# Side-chain requirements of a nanobody designed against a clostridial S4 domain protein

A protein surface that mixes charged and apolar groups poses a problem of compensation: a binder must cover the apolar ones while replacing the water it strips from their polar neighbours. Here that surface belonged to an RNA-binding S4 domain-containing protein from Clostridia. All structures and outcomes below were predicted computationally, and none was verified by experiment.

Target sequence: MKENETLKRRVLDLANRCYQQNIYTFSGFLNAAEVSDVYSMERELDFIPWKLFGGTEGCERQMLRFGSEETLGYEEEFPISCVVIRPSAPKFAEDLSHRDFLGALMNLGIERDVLGDIIVRDSVGYVFCEDAMAAYLADNITQVRHTVMTTEVTKECPGQAAPQFLEEEFVVSSNRCDAIIAKAYKLSRTRSTELFHAGKIFVNGRQYDRNSGILKSGDIVSVRGFGKFVFRGFLQETKKGRIRVGIARYV

Starting nanobody (VHH): EVQLVESGGGLVQPGGSLRLSCAASGRTDEIYDMAWFRQAPGQEREFVAGILRSGVVTLYADSVRGRFTNSRDNSKNTLYLQMNSLRAEDTAVYYCAAALWPTFSYLDRPLRLDYWGQGTLVTVSS

This is the structural model for those sequences.
């Protein structure tokens, strides 16, 4: 509660600075819970154009920008770069995970909030960061675990750096989120409900215990021990009164 | 609320050294980027050095590059400025400043900084 009000106050101050000084203003990278808090403020922010962006489409961690070319007379892009971290000798590379890349980055003594999403594909790391950090990361990340690495900084995000999704549709008998999770992970309704009560369900970065709750389009659902998906929405009601839903499963 | 208190100023001979400190207190977890500015009598406040939240990326005015070293200890909420090879033109009141959000390429603009210290006087004179 108090931390949420602190973020909202600081976001409004940032918006007001844009409005009063006629300049673009930016947050750092916000996590999923903070991004959700910004969306909850959209009425309070109605007086100023704003956008959230993490460096490529689908990023979970995003910067907030206030301003627009229409209102300010010039365009200012998000100050985000992608650092690509590749094994020097791919045939000898370890099978590297997100945790391995995060560990290497944190060993530099930097704060997590200067980094956006870390995407790992085939032991290649794609690290979104503030522009000012990119050269430092490229110069100082030479190894992840025991694998020697080379690096490249780019503003043009490779397609592999975007979060990857498997789009799925299925039919549920109820619009409740426990029914959706049960179907998404092939669980009984009872087992799905137990995950809520065990504190294993997170929606938009926050623990979510309302097994009867109704998800909104764009909600990021994390099921500890199973996976994560974006809820796309309730697509249509079938002739027998069942509901077709869409999700995008993180892969 | 964040409060910034500078210390370490004083009188030093040309070619000498001083180390300035800026202790932050209050809601220090909200501090992002930090910077040093200075103001000589009759002049506008000018950027000296900046350091990003990470503590590893630093920026310097051309007039001090190679002579001044900016550093920050986030565990102590303290910003430091090591000033070597001091010259008479370095005489000024030195101010610590902090931003609550990333300043990126704008750390050298006073309007992008949210909190300011009271300043500490550095005098370089024989």
């Amino acid at each position: 509660m108090k931390e949420n009000e602190t973020l909202k106050r600081r976001v409004l101050d940032l918006a007001n600075r844009c409005y009063q000084q006629n300049i673009y203003t930016f947050s750092g990278f916000l996590n999923a819970a903070e991004v959700s808090d910004v969306y909850s403020m959209e009425r309070e922010l109605d007086f100023i154009p704003w956008k959230l962006f993490g460096g490529t489409e689908g990023c979970e961690r995003q910067m907030l920008r206030f301003g627009s070319e229409e209102t300010l007379g010039y365009e200012e892009e998000f100050p985000i770069s992608c650092v690509v971290i590749r094994p020097s000798a791919p045939k000898f590379a370890e099978d590297l995970s997100h945790r391995d890349f995060l560990g290497a980055l944190m060993n530099l003594g930097i704060e997590r909030d200067v980094l956006g999403d870390i995407i790992v594909r085939d032991s290649v790391g794609y690290v979104f960061c503030e522009d000012a950090m990119a050269a430092y990361l490229a110069d100082n990340i030479t190894q992840v675990r025991h694998t020697v690495m080379t690096t490249e900084v780019t503003k043009e995000c490779p397609g592999q750096a975007a979060p990857q999704f498997l789009e799925e549709e299925f039919v549920v008998s109820s619009n409740r989120c426990d029914a959706i999770i049960a179907k998404a992970y092939k669980l009984s309704r009872t087992r799905s409900t137990e995950l809520f009560h065990a504190g294993k369900i997170f929606v938009n970065g926050r623990q979510y215990d309302r097994n009867s709750g109704i998800l909104k389009s764009g909600d990021i659902v994390s099921v500890r021990g199973f996976g994560k998906f974006v809820f796309r929405g309730f697509l249509q009601e079938t002739k027998k009164g069942r509901i077709r839903v869409g999700i995008a499963r993180y892969v | 609320e964040v409060q910034l208190v500078e210390s370490g100023g004083g009188l030093v001979q040309p070619g000498g050294s001083l180390r300035l400190s800026c202790a932050a207190s209050g809601r220090t977890d909200e501090i992002y980027d930090m910077a040093w500015f200075r103001q000589a009598p009759g002049q506008e406040r000018e950027f000296v050095a900046g350091i990003l939240r990470s503590g590893v990326v630093t920026l310097y005015a051309d007039s001090v590059r190679g002579r001044f070293t900016n550093s920050r200890d986030n565990s102590k909420n303290t910003l430091y400025l090591q000033m070597n090879s001091l010259r008479a033109e370095d005489t000024a009141v030195y101010y610590c400043a902090a931003a609550l959000w990333p300043t990126f390429s704008y750390l050298d603009r006073p309007l992008r900084l949210d909190y300011w210290g009271q300043g500490t006087l550095v005098t370089v004179s024989s």

Residues were numbered sequentially along each chain, without an antibody numbering scheme. All mutations were in the binder, and each variant was compared with its parent, the best design at that point.

## The three CDR loops

With E30→D + R53→Q, predicted affinity fell. The mutations shortened an acid in CDR1 and removed a positive charge from CDR2. Neither parent nor variant could be placed reliably on the target, so contacts offered no explanation.

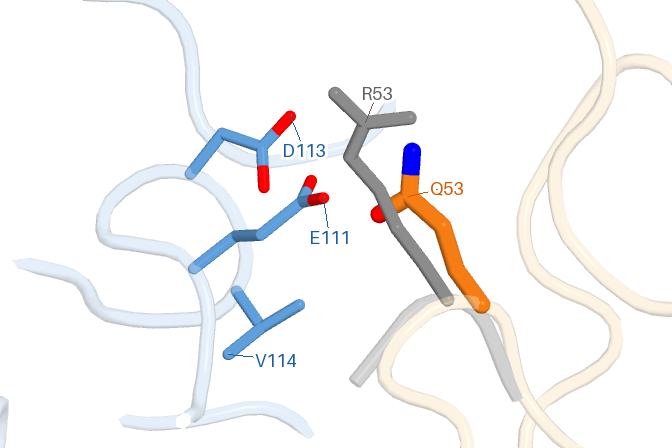
R53→Q, with the old side chain in gray, the new one in orange and target E111, D113 and V114 in blue. Only one of the repeated predictions is pictured each time, with dashes for its possible hydrogen bonds; the text follows the consensus of the predictions, so the two can differ.

Y106→R left predicted binding about the same. The binding mode was uncertain with either a ring or a cation at this CDR3 position.

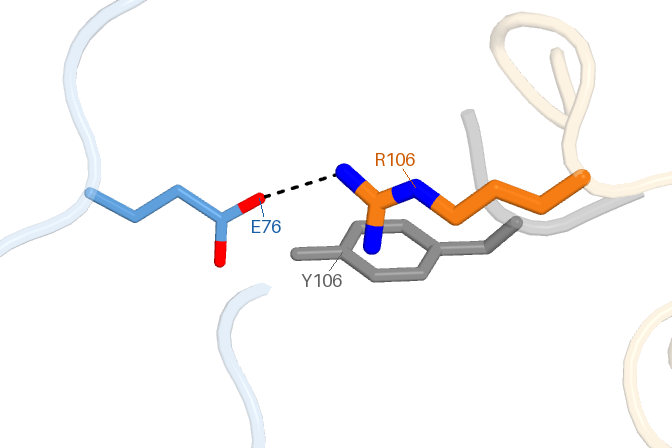
Y106→R with target E76.

Y32→W, which enlarged an aromatic side chain in CDR1, also made no appreciable difference to the calculation. The complex remained poorly defined.

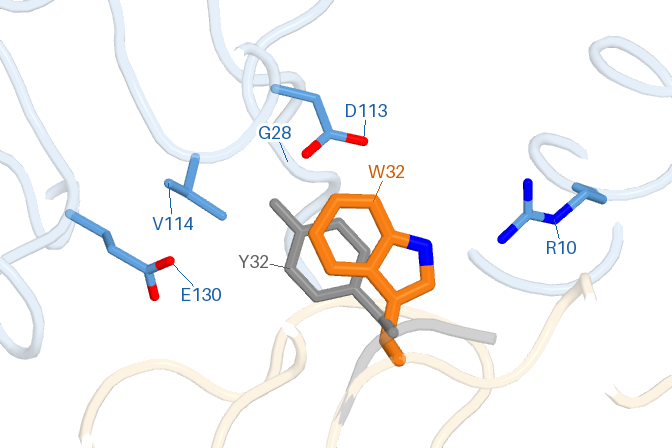
Y32→W with target R10, D113 and E130.

After L111→Y in CDR3, predicted affinity was essentially unchanged. The tyrosine found no consistent partner on the target, and the starting sequence remained the parent.

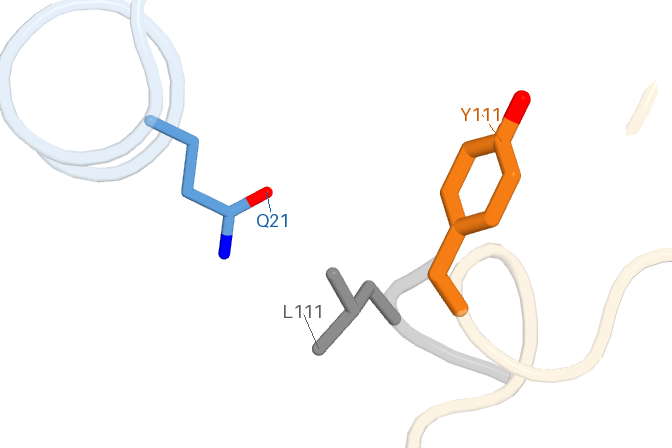
L111→Y with target Q21.

## The centre of CDR3

P102→S was predicted to boost binding. Where the parent had lacked a defined orientation, the variant settled with S102 hydrogen-bonded to target E130. Replacing proline frees the backbone and adds both an amide hydrogen and a hydroxyl, any of which may have helped the loop to seat. This variant became the parent.

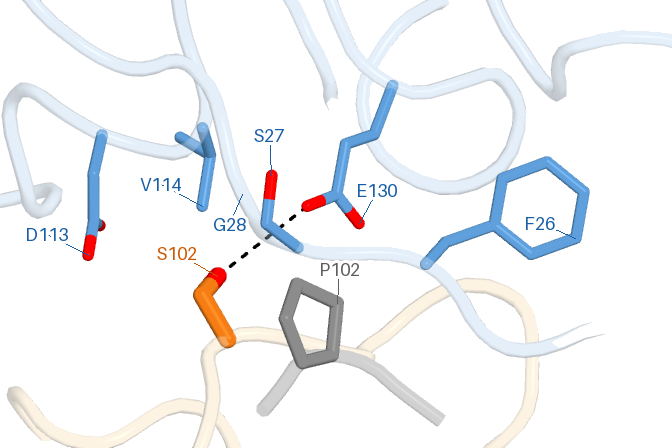
P102→S with target F26, S27, G28 and E130.

T103→S + Y106→R was strongly disfavored by the calculation. In the parent, T103 grazed target F26 and E130, while Y106 lay against target F26, E76 and P79 and hydrogen-bonded to that glutamate. The variant lost its defined placement, although this comparison alone could not assign the loss to either mutation.

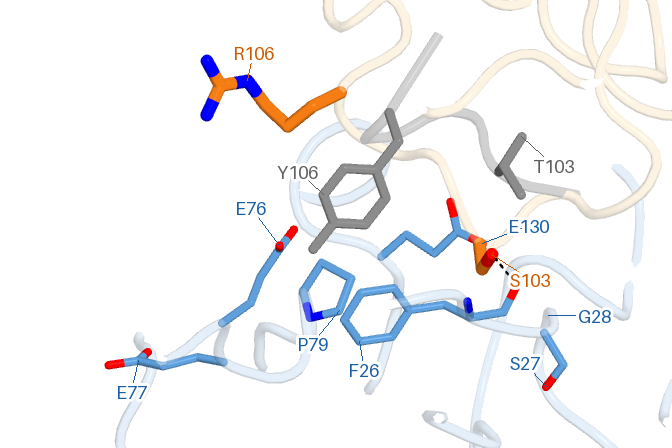
T103→S + Y106→R with target F26, E76, P79 and E130.

Predicted affinity fell sharply with W101→D. The tryptophan had rested on target R10, V11, L14 and S27 and formed a hydrogen bond to the backbone of that arginine. With aspartate, no reliable complex emerged. A short, strongly hydrated carboxylate was probably a poor cover for this largely aliphatic helix face.

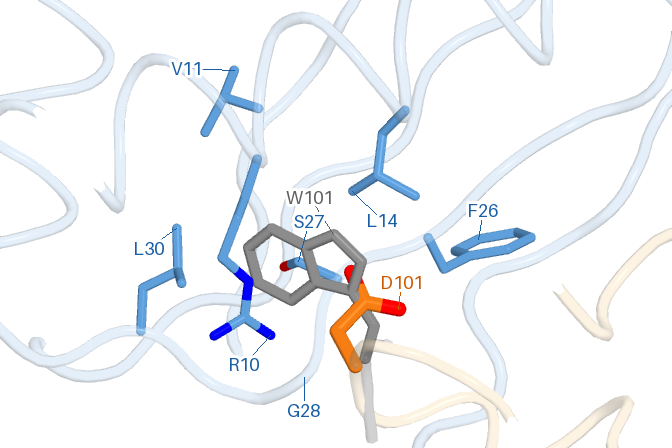
W101→D, with the variant laid onto the parent's pose, beside target R10, V11, L14 and S27.

Y106→R alone made predicted binding much weaker and again left the orientation unresolved, so it was sufficient to account for the earlier double mutant's result. Any attraction between arginine and target E76 apparently failed to replace the ring's packing against target F26 and P79. The same mutation had been neutral in the starting design, presumably because there was no settled interface to lose.

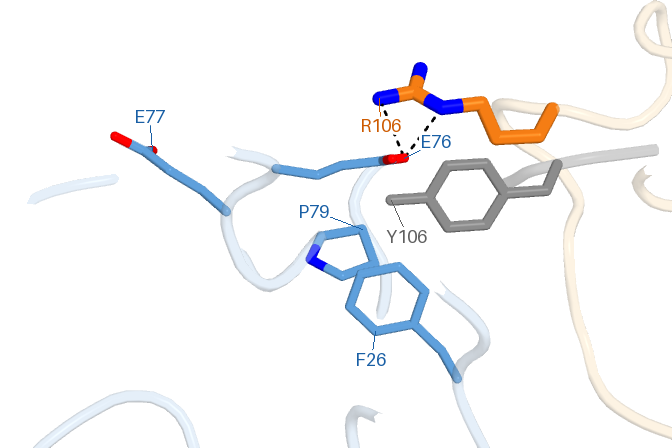
Y106→R with target F26, E76, E77 and P79.

## CDR2 and the surface around target I110

With L52→Y, predicted affinity rose substantially. Leucine had contacted target I110 and M133; tyrosine kept both, reached target V114 and hydrogen-bonded to the backbone of target E111. A ring with a polar tip seemed well suited to an apolar patch edged by exposed backbone.

Elsewhere, binder Y32 gained a hydrogen bond to target R10, binder R53 a salt bridge to target D113, and binder W101 contact with target L7. A like-charge approach between binder R27 and target R9 disappeared, as did hydrogen bonds from the binder's L100 backbone to target R10 and from binder Y106 to target E76. The mutation was carried forward.

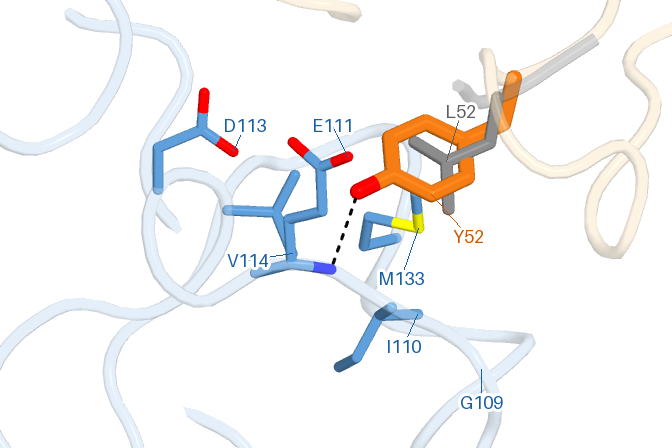
L52→Y with target I110, E111, V114 and M133.

Y52→Q lowered predicted affinity. Glutamine only brushed target I110, V114 and M133 and lacked the hydrogen bond to the target backbone, suggesting that a polar end was insufficient without the ring. In CDR3, T103 also lost its hydrogen bonds to target F26 and E130, and F104 its packing against target M133. Tyrosine was retained.

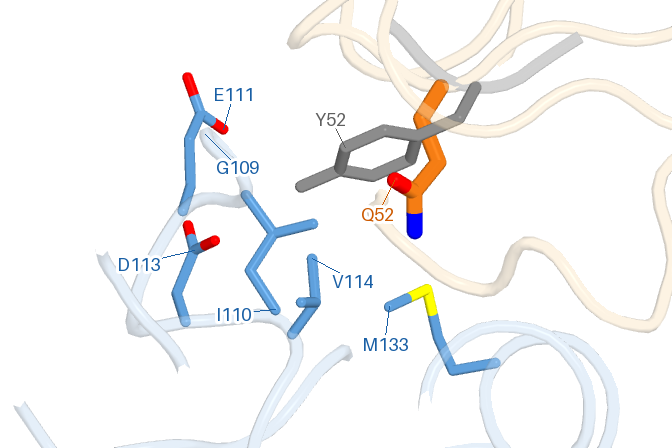
Y52→Q with target I110, E111, V114 and M133.

## CDR3 along target I23 and F26

The calculation favored T103→S + L111→N. Serine reproduced the contacts of threonine: packing and a backbone-to-backbone hydrogen bond with target F26, and a hydrogen bond to target E130. Asparagine stayed against target I23 but lost the bond that the leucine backbone had made to target R17. These contacts did not explain the gain, and neither mutation could be credited alone. Both passed into the parent.

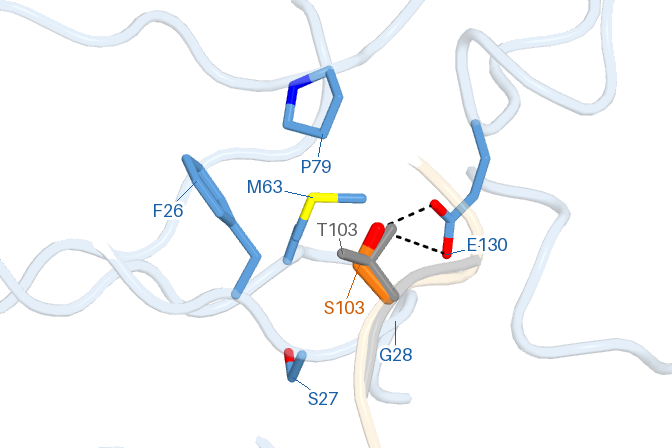
T103→S with target F26, M63, P79 and E130.

## Contacts across CDR1, CDR2 and CDR3

Y32→N + S54→D was predicted to diminish binding greatly. Binder Y32 had hydrogen-bonded to target R10, whereas the shorter asparagine made no lasting contact. Binder S54 had bonded to the backbone of target G109, whereas aspartate merely skimmed target G109, I110 and E111. Nearby, binder Y52 lost its hold on target I110 and the E111 backbone. A carboxylate may have been unwelcome beside target E111, but the two mutations were not tested separately.

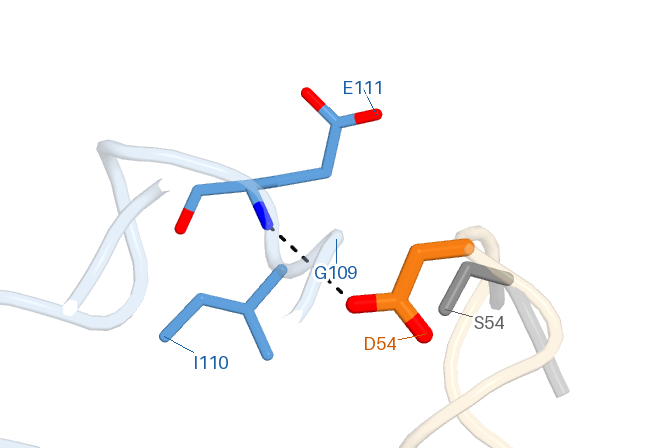
S54→D with target G109, I110 and E111.

For S102→F + S105→K, predicted affinity was far lower. Binder S102 had by now only light contact with target L14, F26, S27 and G28. Binder S105 had rested on target P79 and hydrogen-bonded to target E130 and the backbone of target D131 and A132.

In the variant, phenylalanine packed against target F26, M63, P79 and E130, and lysine formed a salt bridge with target E76. However, the nanobody shifted, and its Y32 and Y52 lost their hydrogen bonds. The new contacts apparently could not repay the loss of the polar network, whichever mutation drove the movement.

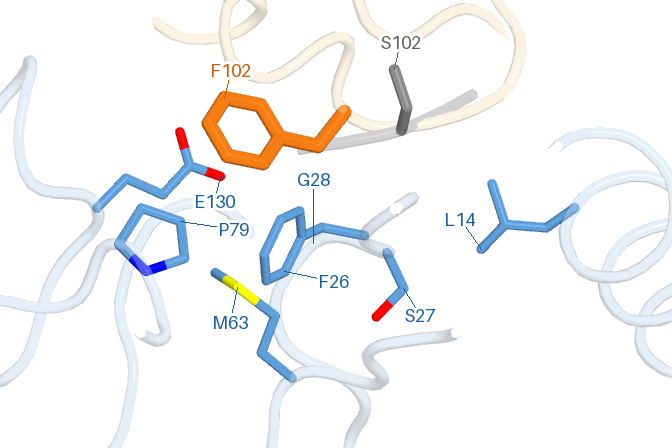
S102→F with target F26, M63, P79 and E130.

Y52→A caused a steep fall in predicted affinity. Alanine kept none of the tyrosine's contacts with target I110, E111, V114 and M133. The disturbance reached CDR3, where W101 lost target L7 and S103 lost its backbone pairing with target F26. Together with the leucine and glutamine results, this suggested that position 52 benefited from both apolar bulk and hydrogen-bonding reach.

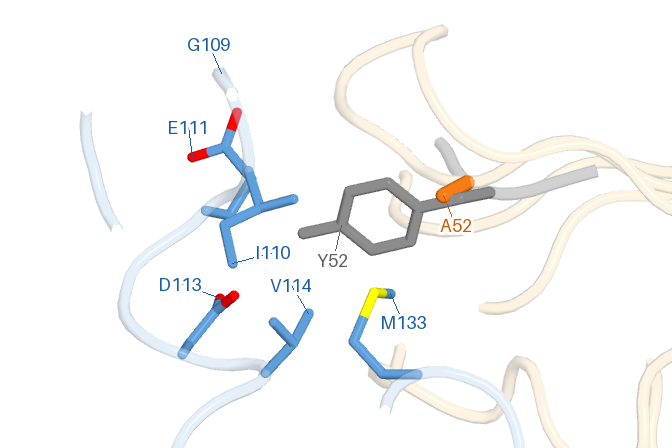
Y52→A with target I110, E111, V114 and M133.

Predicted binding was much weaker after D114→L. The CDR3 aspartate had formed a salt bridge with target R17, and leucine supplied no stable contact in its place. Packing of binder Y106 against target E76 and of binder R112 against target F26 also vanished, so the ion pair may have helped to position the wider loop.

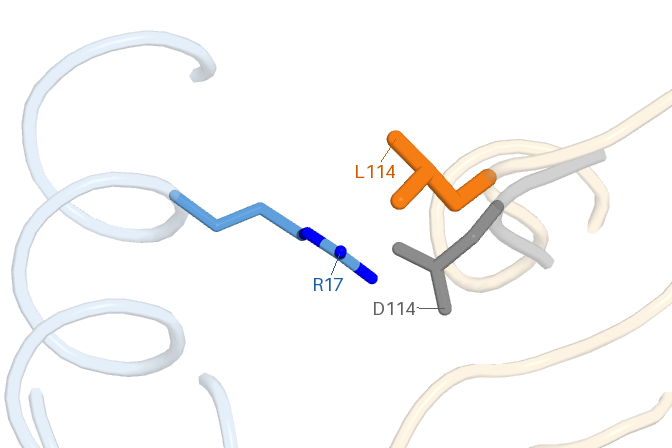
D114→L with target R17.

L59→V + S102→V was disfavored by the calculation. Shortening binder residue 59 removed its contact with target A132, while valine at 102, like serine, touched the target only lightly. Binder R53 gained a salt bridge to target E111 and other hydrogen bonds appeared, but those from binder Y32 to target R10 and from binder Y106 to the target E77 backbone were lost. Either reduced packing at 59 or β-branching at 102 could have been responsible.

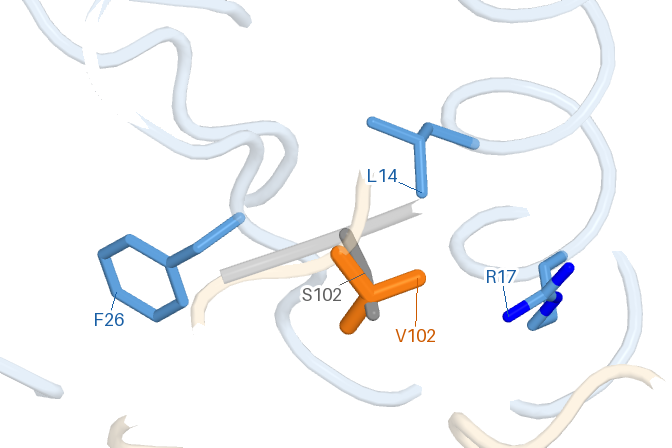
S102→V with target L14, R17 and F26.

F104→A markedly lowered predicted affinity. Phenylalanine had covered target A132 and M133 while its backbone hydrogen-bonded to target E130. Alanine instead lay against target F26 and P79 in a displaced complex, where binder Y52 had left target I110 and E111. The ring probably helped to hold the loops in register, and the parent was kept.

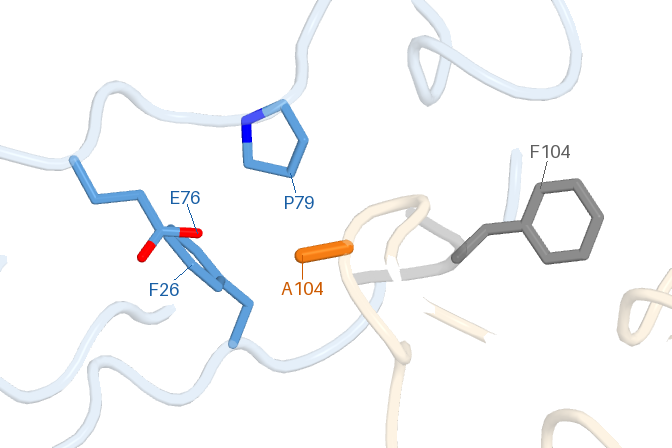
F104→A, with the parent laid onto the variant's pose, beside target F26, E76 and P79.

## The complete interface

The best design carried L52→Y + P102→S + T103→S + L111→N. Its predicted affinity was far higher than that of the starting nanobody, and its interface was modelled with confidence.

Final sequence: EVQLVESGGGLVQPGGSLRLSCAASGRTDEIYDMAWFRQAPGQEREFVAGIYRSGVVTLYADSVRGRFTNSRDNSKNTLYLQMNSLRAEDTAVYYCAAALWSSFSYLDRPNRLDYWGQGTLVTVSS

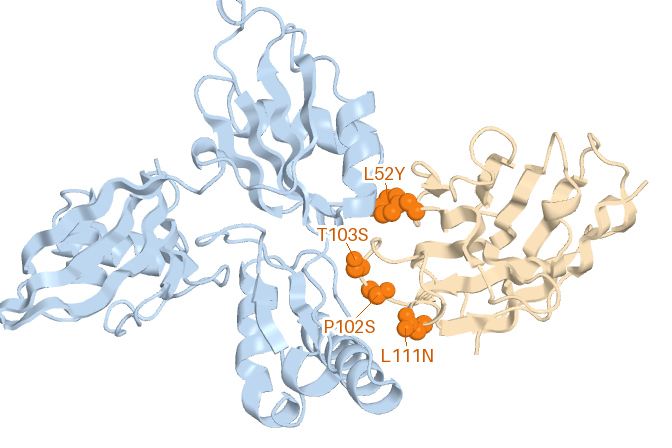
The final complex, with the target in pale blue, the binder in pale orange and the side chains that differ from the start as orange spheres.

The predictions favored aromatic binder residues on the target's apolar patches: Y52 on I110, V114 and M133; W101 on L7, V11, L14 and L30; F104 on A132 and M133; and Y106 on F26 and P79. They also favored serine over proline at binder position 102 and an acid at 114 opposite target R17. Small hydroxyl residues at binder positions 103 and 105 engaged target E130, while binder Y32 and S54 supplied further hydrogen bonds, although these were mutated only in combination with other positions.

On this computed evidence, the changes to avoid were replacing the packing rings with small, polar or charged side chains and removing the acid at 114. Larger residues at 102 were also disfavored, though only paired mutations tested them.